The target was NusA, a probable transcription termination protein from Archaea, and the sequence used may represent just one of its domains.

Target sequence: MPTLSNEDLQAISLFGQMTGAHATDFLQSEDTVFFVVDKGEIGRAIGKQGANIERLRKAFGKPVELAETADSLDAFLRGIFLPAQIKDIKLMEKNGKKTVNVTVEGKDKGLAIGRGGARIKKARLLAKRQYDVEDVKIS

The site combined a helical surface, bearing both polar and hydrophobic side chains, with a neighbouring strand. The binder was a nanobody, numbered here sequentially along its chain rather than by an antibody convention.

Starting nanobody: QVQLVESGGGLVQPRGSLRLSCAASGFTLKNYIMSWYRQAPGKEREMVSTISADGVYANYSDSVKGRFTISRDNAKNTVYLHMNSLKPEDTAVYYCNALRGGENPWGQGTQVTVSS

Structure prediction before any mutation:
Amino acid sequence: MPTLSNEDLQAISLFGQMTGAHATDFLQSEDTVFFVVDKGEIGRAIGKQGANIERLRKAFGKPVELAETADSLDAFLRGIFLPAQIKDIKLMEKNGKKTVNVTVEGKDKGLAIGRGGARIKKARLLAKRQYDVEDVKIS
Amino acid sequence: QVQLVESGGGLVQPRGSLRLSCAASGFTLKNYIMSWYRQAPGKEREMVSTISADGVYANYSDSVKGRFTISRDNAKNTVYLHMNSLKPEDTAVYYCNALRGGENPWGQGTQVTVSS
Repeated sequence: MPTLSNEDLQAISLFGQMTGAHATDFLQSEDTVFFVVDKGEIGRAIGKQGANIERLRKAFGKPVELAETADSLDAFLRGIFLPAQIKDIKLMEKNGKKTVNVTVEGKDKGLAIGRGGARIKKARLLAKRQYDVEDVKIS
Repeated sequence: QVQLVESGGGLVQPRGSLRLSCAASGFTLKNYIMSWYRQAPGKEREMVSTISADGVYANYSDSVKGRFTISRDNAKNTVYLHMNSLKPEDTAVYYCNALRGGENPWGQGTQVTVSS
């Protein structure tokens, strides 16, 4: 588990107050806020017809993306890449640096990359945060 | 230049009240979560209260729940902390801060002293 700052704890507390779901991590980029949510709670976090996501966007002043905790890096990444069909996930480690190769069904490559690369960027950011992974590649 | 200026502190008797203000310049408050922190001598800075960008949600540390109220007036680019039922343990320098990511400057703070 990454170390949580006072800002992270504030964000996580507001997330729980607004959604009723438990977040275990908070991370932000220049233009996006990310929450990692407890297993089984992502539906509650999204809310009916996305109502909670919209409230979160207004409360945080940025678009909000969610990921679900998992028991392994493999399960974590499969969750992020849904609905893309993943054929294989292979972890490579050399000189202490971790890289992951994700093989997707050919028809799903565009989906796994996402519009403007949004999904692969999310995967890279969260995999680095949660599992100390330096890169995630799609093949 | 992003700047936050805290004011409204002072010396007050136990069970007294104060209203702190945080005026922002160089950015528009309405787009940011805002928080109050405090730091007593020899202690680490701790969160007191946080308010969402739209003002709809707030939370509080356990030590101040029911006694302090955070609010904001986005038209005045200002955040407030209404402090009631003050205790000597509330003595600290109070700071406001924005959840902006990256660089996150602190102001000089405002001293609150609750006499024993």

All structures were computed, and each change in binding reflects how a prediction rated the interface, not a measurement. Initially, the nanobody's Ser35, Tyr37 and Thr50 hydrogen-bonded to target Gln10, and its Ile33, Tyr57 and Leu99 met hydrophobic target residues. Throughout, substitutions are in the nanobody.

## Positions 50 and 59

Thr50 to Asn with Asn59 to Tyr gave a poorer predicted binder than the starting design. These CDR2 residues had hydrogen-bonded to target Gln10 and Ser13, respectively, and the mutant could not be placed reliably. Both replacements can form hydrogen bonds, but their different reach may have spoiled the geometry.

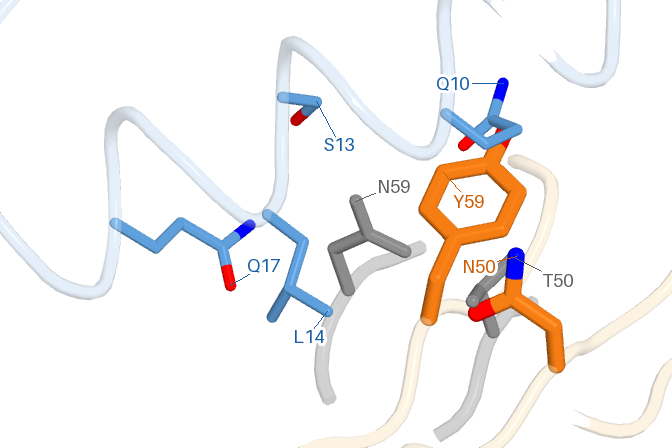
Thr50 to Asn and Asn59 to Tyr near target Gln10 and Ser13, with old side chains gray, new ones orange and target residues blue. Dashes in these pictures mark polar contacts in a single prediction; only those that persist from model to model count as bonds in the text.

## Positions 31 and 54

The mutant combining Asn31 to Ser in CDR1 and Asp54 to Glu in CDR2 was also a poorer predicted binder. Asn31 had only grazed target Phe60 and Gly61, and Asp54 target Lys58 and Ala59. Such marginal contacts do not explain why the mutant's position became uncertain.

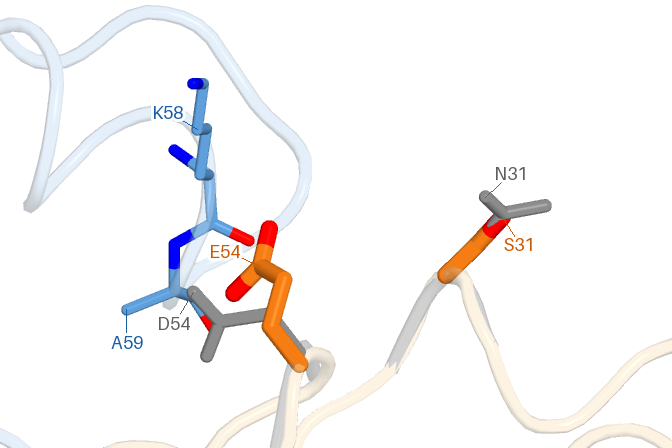
Asn31 to Ser and Asp54 to Glu, overlaid on the earlier pose, with target Lys58 and Ala59.

## Positions 33 and 50

Ile33 to Tyr and Thr50 to Gly together made a poorer predicted binder. Ile33, in CDR1, had rested against target Leu14 and Phe60, where an aromatic ring may have been too bulky, while glycine lacks the hydroxyl that Thr50 offered target Gln10. Either could explain why no dependable complex emerged.

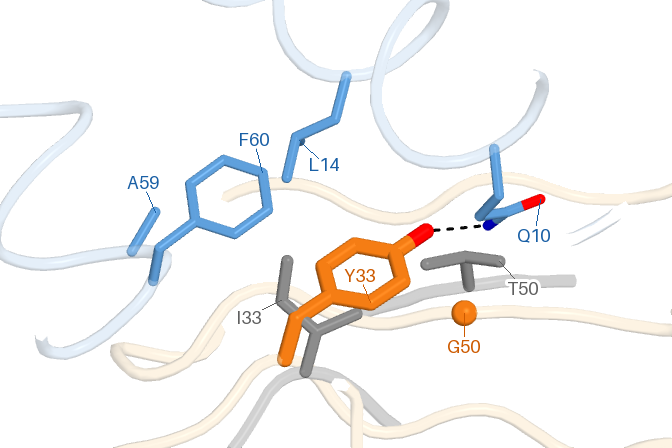
Ile33 to Tyr and Thr50 to Gly with target Gln10, Leu14 and Phe60.

## Positions 58 and 99

A poorer predicted binder resulted from Ala58 to Ser with Leu99 to Phe. Ala58, in CDR2, had brushed target Gln17, whereas Leu99, in CDR3, had lain against target Glu7 and Phe26. The mutant's placement was unresolved. A rigid ring might fit less well than leucine, although its effect was not isolated.

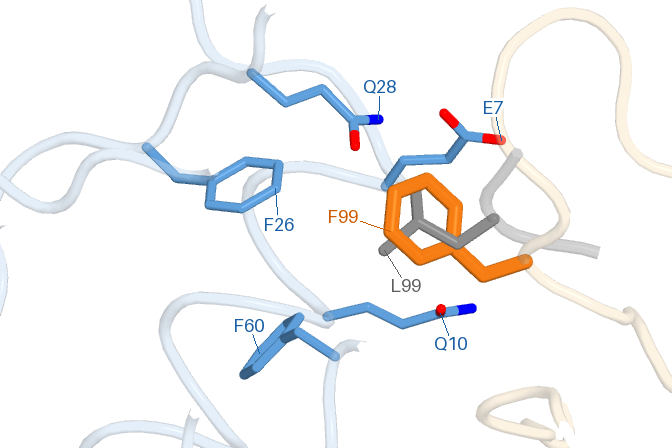
Leu99 to Phe with target Glu7, Phe26 and Phe60.

## Position 33

Ile33 to Val alone produced a better predicted binder, which became the running best. Valine kept the contacts with target Leu14 and Phe60 while being one carbon smaller. This suggests that the hydrophobic patch suited a compact branched side chain, perhaps because it let the surrounding surfaces settle together.

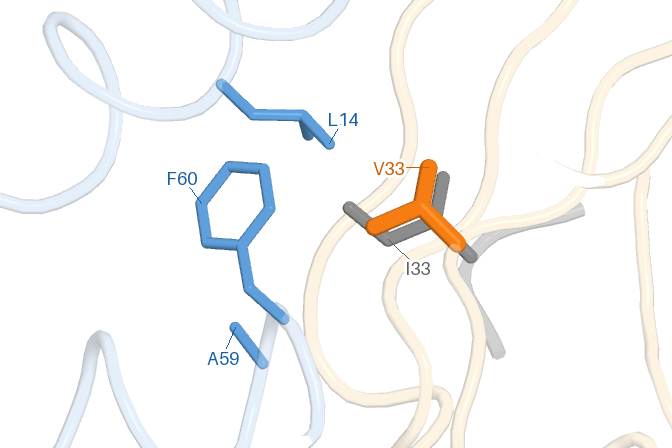
Ile33 to Val beside target Leu14, Ala59 and Phe60.

## Position 52

With Ser52 to His, the running best became a far poorer predicted binder. The small CDR2 serine had sat against target Ala59, beside the backbone hydrogen bond between that residue and nanobody Ala53. The mutant had no well-defined binding position, plausibly because so close an approach left no room for an imidazole ring.

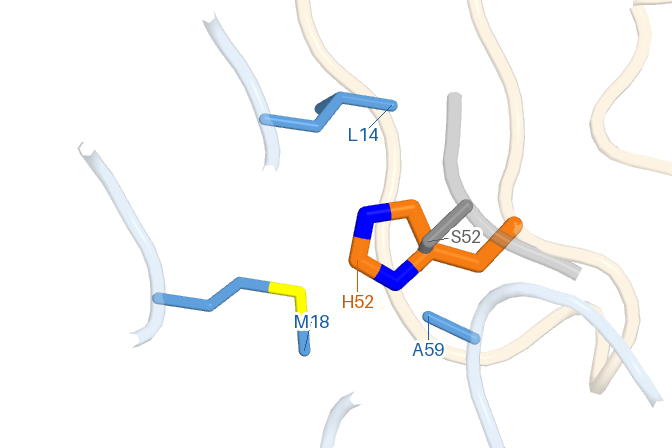
Ser52 to His near target Leu14, Met18 and Ala59.

## Positions 54 and 57

Asp54 to Pro with Tyr57 to Phe yielded a far poorer predicted binder. In the running best, these CDR2 residues contacted target Lys58 and Met18, respectively; the mutant could not be positioned with confidence. Proline removed a negative charge beside the lysine and may have distorted the loop, though the missing tyrosine hydroxyl could also have mattered.

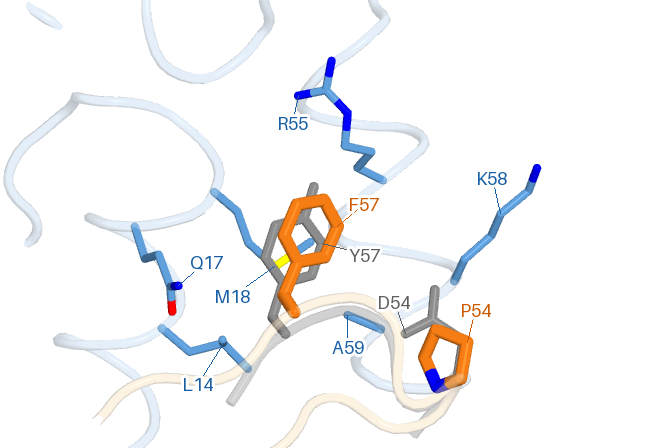
Asp54 to Pro and Tyr57 to Phe with target Met18, Arg55 and Lys58.

## Positions 99 and 100

The CDR3 mutant carrying Leu99 to Tyr and Arg100 to Ser was a far poorer predicted binder. Leu99 had nestled among target Glu7, Phe26 and Phe60, while Arg100 only skimmed target Gln28. No reliable arrangement remained, again consistent with a poor fit for rings at position 99, although losing the arginine may have contributed.

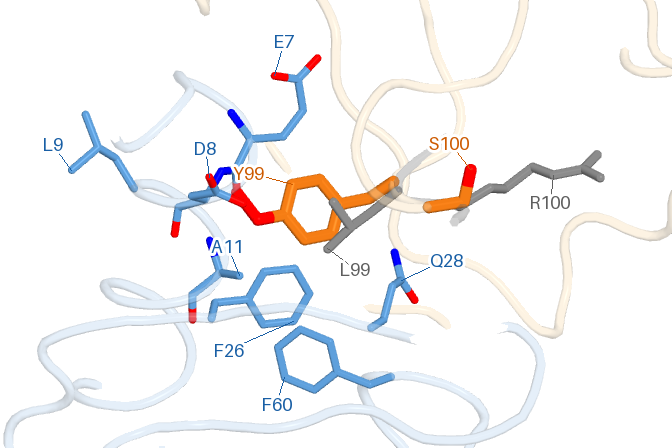
Leu99 to Tyr and Arg100 to Ser with target Glu7, Phe26, Gln28 and Phe60.

## Positions 33 and 101

Reverting Val33 to Ile alongside Gly101 to Arg gave a far poorer predicted binder. Arg101, in CDR3, reached target Ser29, where glycine had merely grazed Gln28. However, position 33 lost target Leu14 while keeping Phe60, and nanobody Leu99 lost target Phe60. The new peripheral contact apparently did not compensate for looser hydrophobic packing.

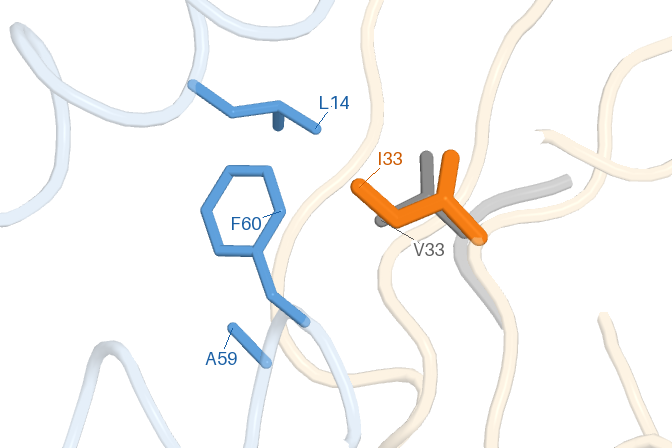
Val33 to Ile with target Leu14, Ala59 and Phe60.

## Positions 32 and 100

Tyr32 to Leu with Arg100 to Lys made a better predicted binder, and both were carried forward. Neither residue at CDR1 position 32 touched the target consistently, and lysine kept arginine's positive charge and glancing contact with target Gln28. Nanobody Thr50 even lost its hydrogen bond to target Gln10, so the contacts do not explain the gain.

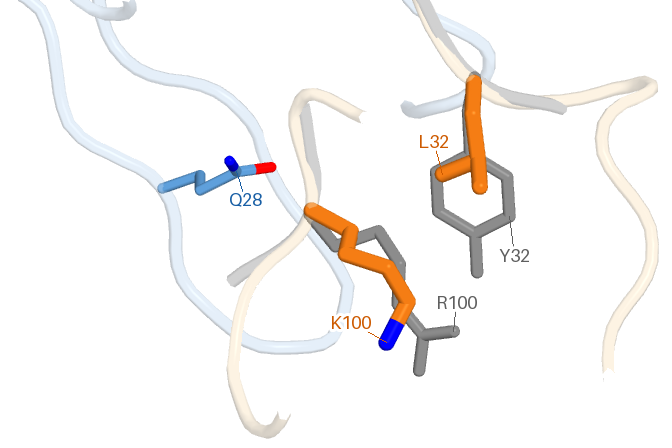
Tyr32 to Leu and Arg100 to Lys with target Gln28.

## Positions 58 and 101

Ala58 to Thr and Gly101 to Ala gave a better predicted binder, the new running best. Thr58 kept the backbone hydrogen bond that Ala58 by then made to target Gln17. Where glycine had scarcely reached target Gln28, Ala101 lay against Gln28, Ser29 and Glu30. Nanobody Thr50 also regained its bond to target Gln10 and met Leu14. The added methyl at 101 plausibly filled a shallow space, but neither substitution was tested alone.

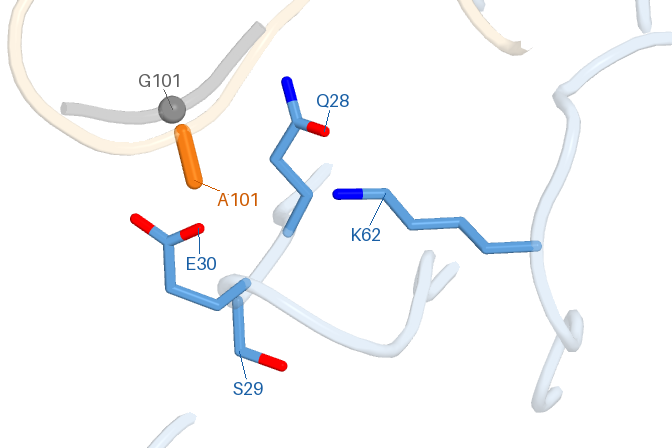
Gly101 to Ala beside target Gln28, Ser29 and Glu30.

## Positions 30 and 33

Pairing Lys30 to Ser with Val33 to Ile led to a poorer predicted binder. CDR1 position 30 had no consistent target contact either way, and isoleucine retained target Leu14 and Phe60. Although nanobody Tyr57 gained target Leu14, Thr50 lost target Gln10 and Leu14, and Thr58 lost its bond to target Gln17. The larger isoleucine may have displaced CDR2, in keeping with the earlier preference for valine.

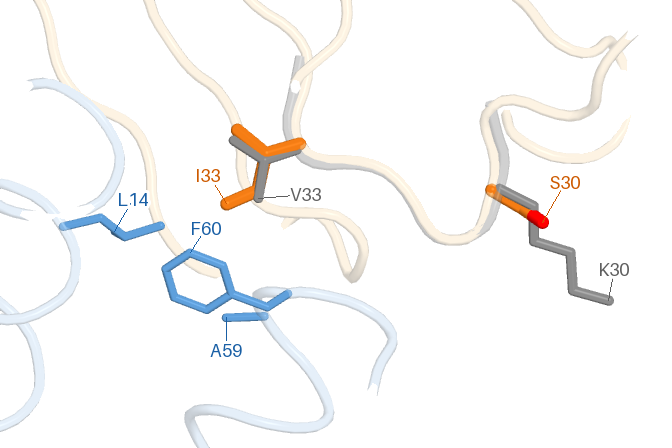
Lys30 to Ser and Val33 to Ile with target Leu14, Ala59 and Phe60.

## Positions 35 and 57

A far poorer predicted binder came from Ser35 to Gly with Tyr57 to Ser. Ser35, in CDR1, by then only brushed target Gln10, but Tyr57 covered target Met18, a hydrophobic contact that serine could hardly replace. That loss may explain why the complex became uncertain, though glycine could also have loosened the fold.

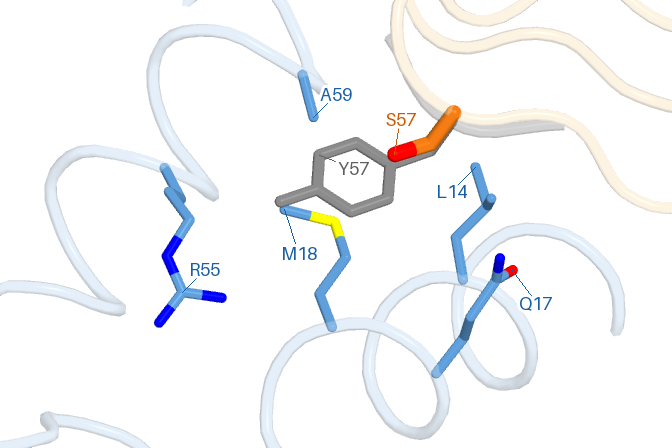
Tyr57 to Ser, overlaid on the earlier pose, near target Leu14, Gln17 and Met18.

## Positions 97 and 102

Asn97 to Asp and Gly102 to Glu, both in CDR3, produced a far poorer predicted binder. Asn97 had lightly touched target Glu7, and aspartate put a like charge close to it. Glu102, like the glycine before it, only skimmed target Glu30. Repulsion from this acidic region was a likely cause.

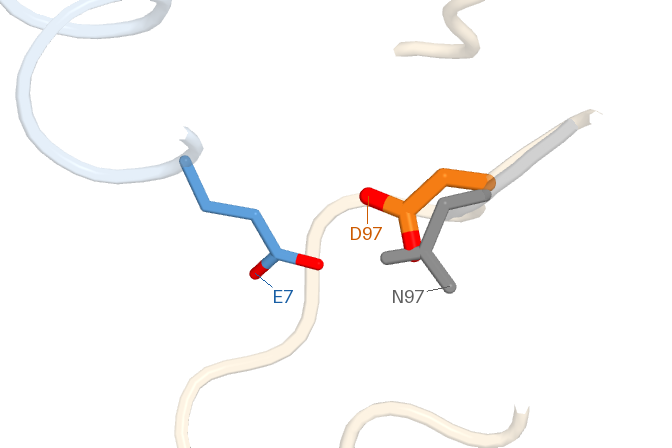
Asn97 to Asp beside target Glu7.

## Positions 33 and 99

The mutant with Val33 to Lys and Leu99 to Ala was a far poorer predicted binder. Val33 had contacted target Leu14 and Phe60, and Leu99 target Glu7, Phe26 and Phe60. No credible placement was found, probably because a charge entered the hydrophobic patch just as a neighbouring side chain was shortened.

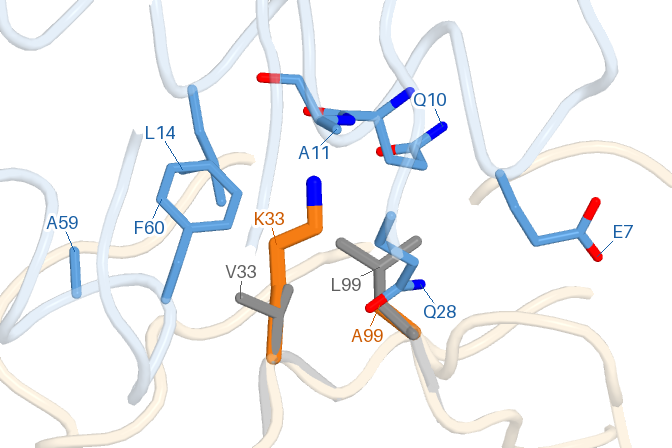
Val33 to Lys and Leu99 to Ala, overlaid on the earlier pose, with target Glu7, Leu14 and Phe60.

## What the predictions favored

The best design overall carried Tyr32 to Leu, Ile33 to Val, Ala58 to Thr, Arg100 to Lys and Gly101 to Ala. It was a far better predicted binder than the starting nanobody, with a confidently modelled interface.

Final nanobody: QVQLVESGGGLVQPRGSLRLSCAASGFTLKNLVMSWYRQAPGKEREMVSTISADGVYTNYSDSVKGRFTISRDNAKNTVYLHMNSLKPEDTAVYYCNALKAGENPWGQGTQVTVSS

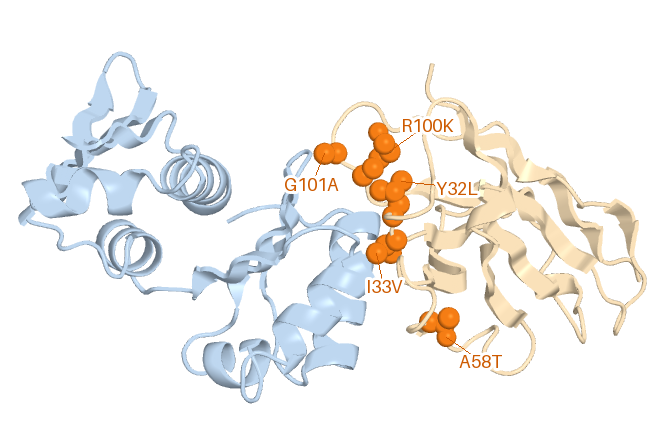
The final complex, with the target pale blue, the nanobody pale orange and side chains differing from the start as orange spheres.

The predictions favored moderately sized aliphatic side chains at the centre: nanobody Val33 against target Leu14 and Phe60, and Leu99 against target Glu7, Phe26 and Phe60. Around them, the favored design placed Tyr57 on target Met18, a small Ser52 against target Ala59, and Ala101 along target Gln28 to Glu30. Hydrogen bonds joined nanobody Thr50 to target Gln10, Asn59 to target Ser13, and the backbone at positions 53 and 58 to target Ala59 and Gln17.

Only the valine preference at 33 and the cost of histidine at 52 were isolated. Paired substitutions suggested, less firmly, avoiding rings or charge at 33, rings or truncation at 99, proline at 54, a small side chain at 57, and acidic residues facing target Glu7.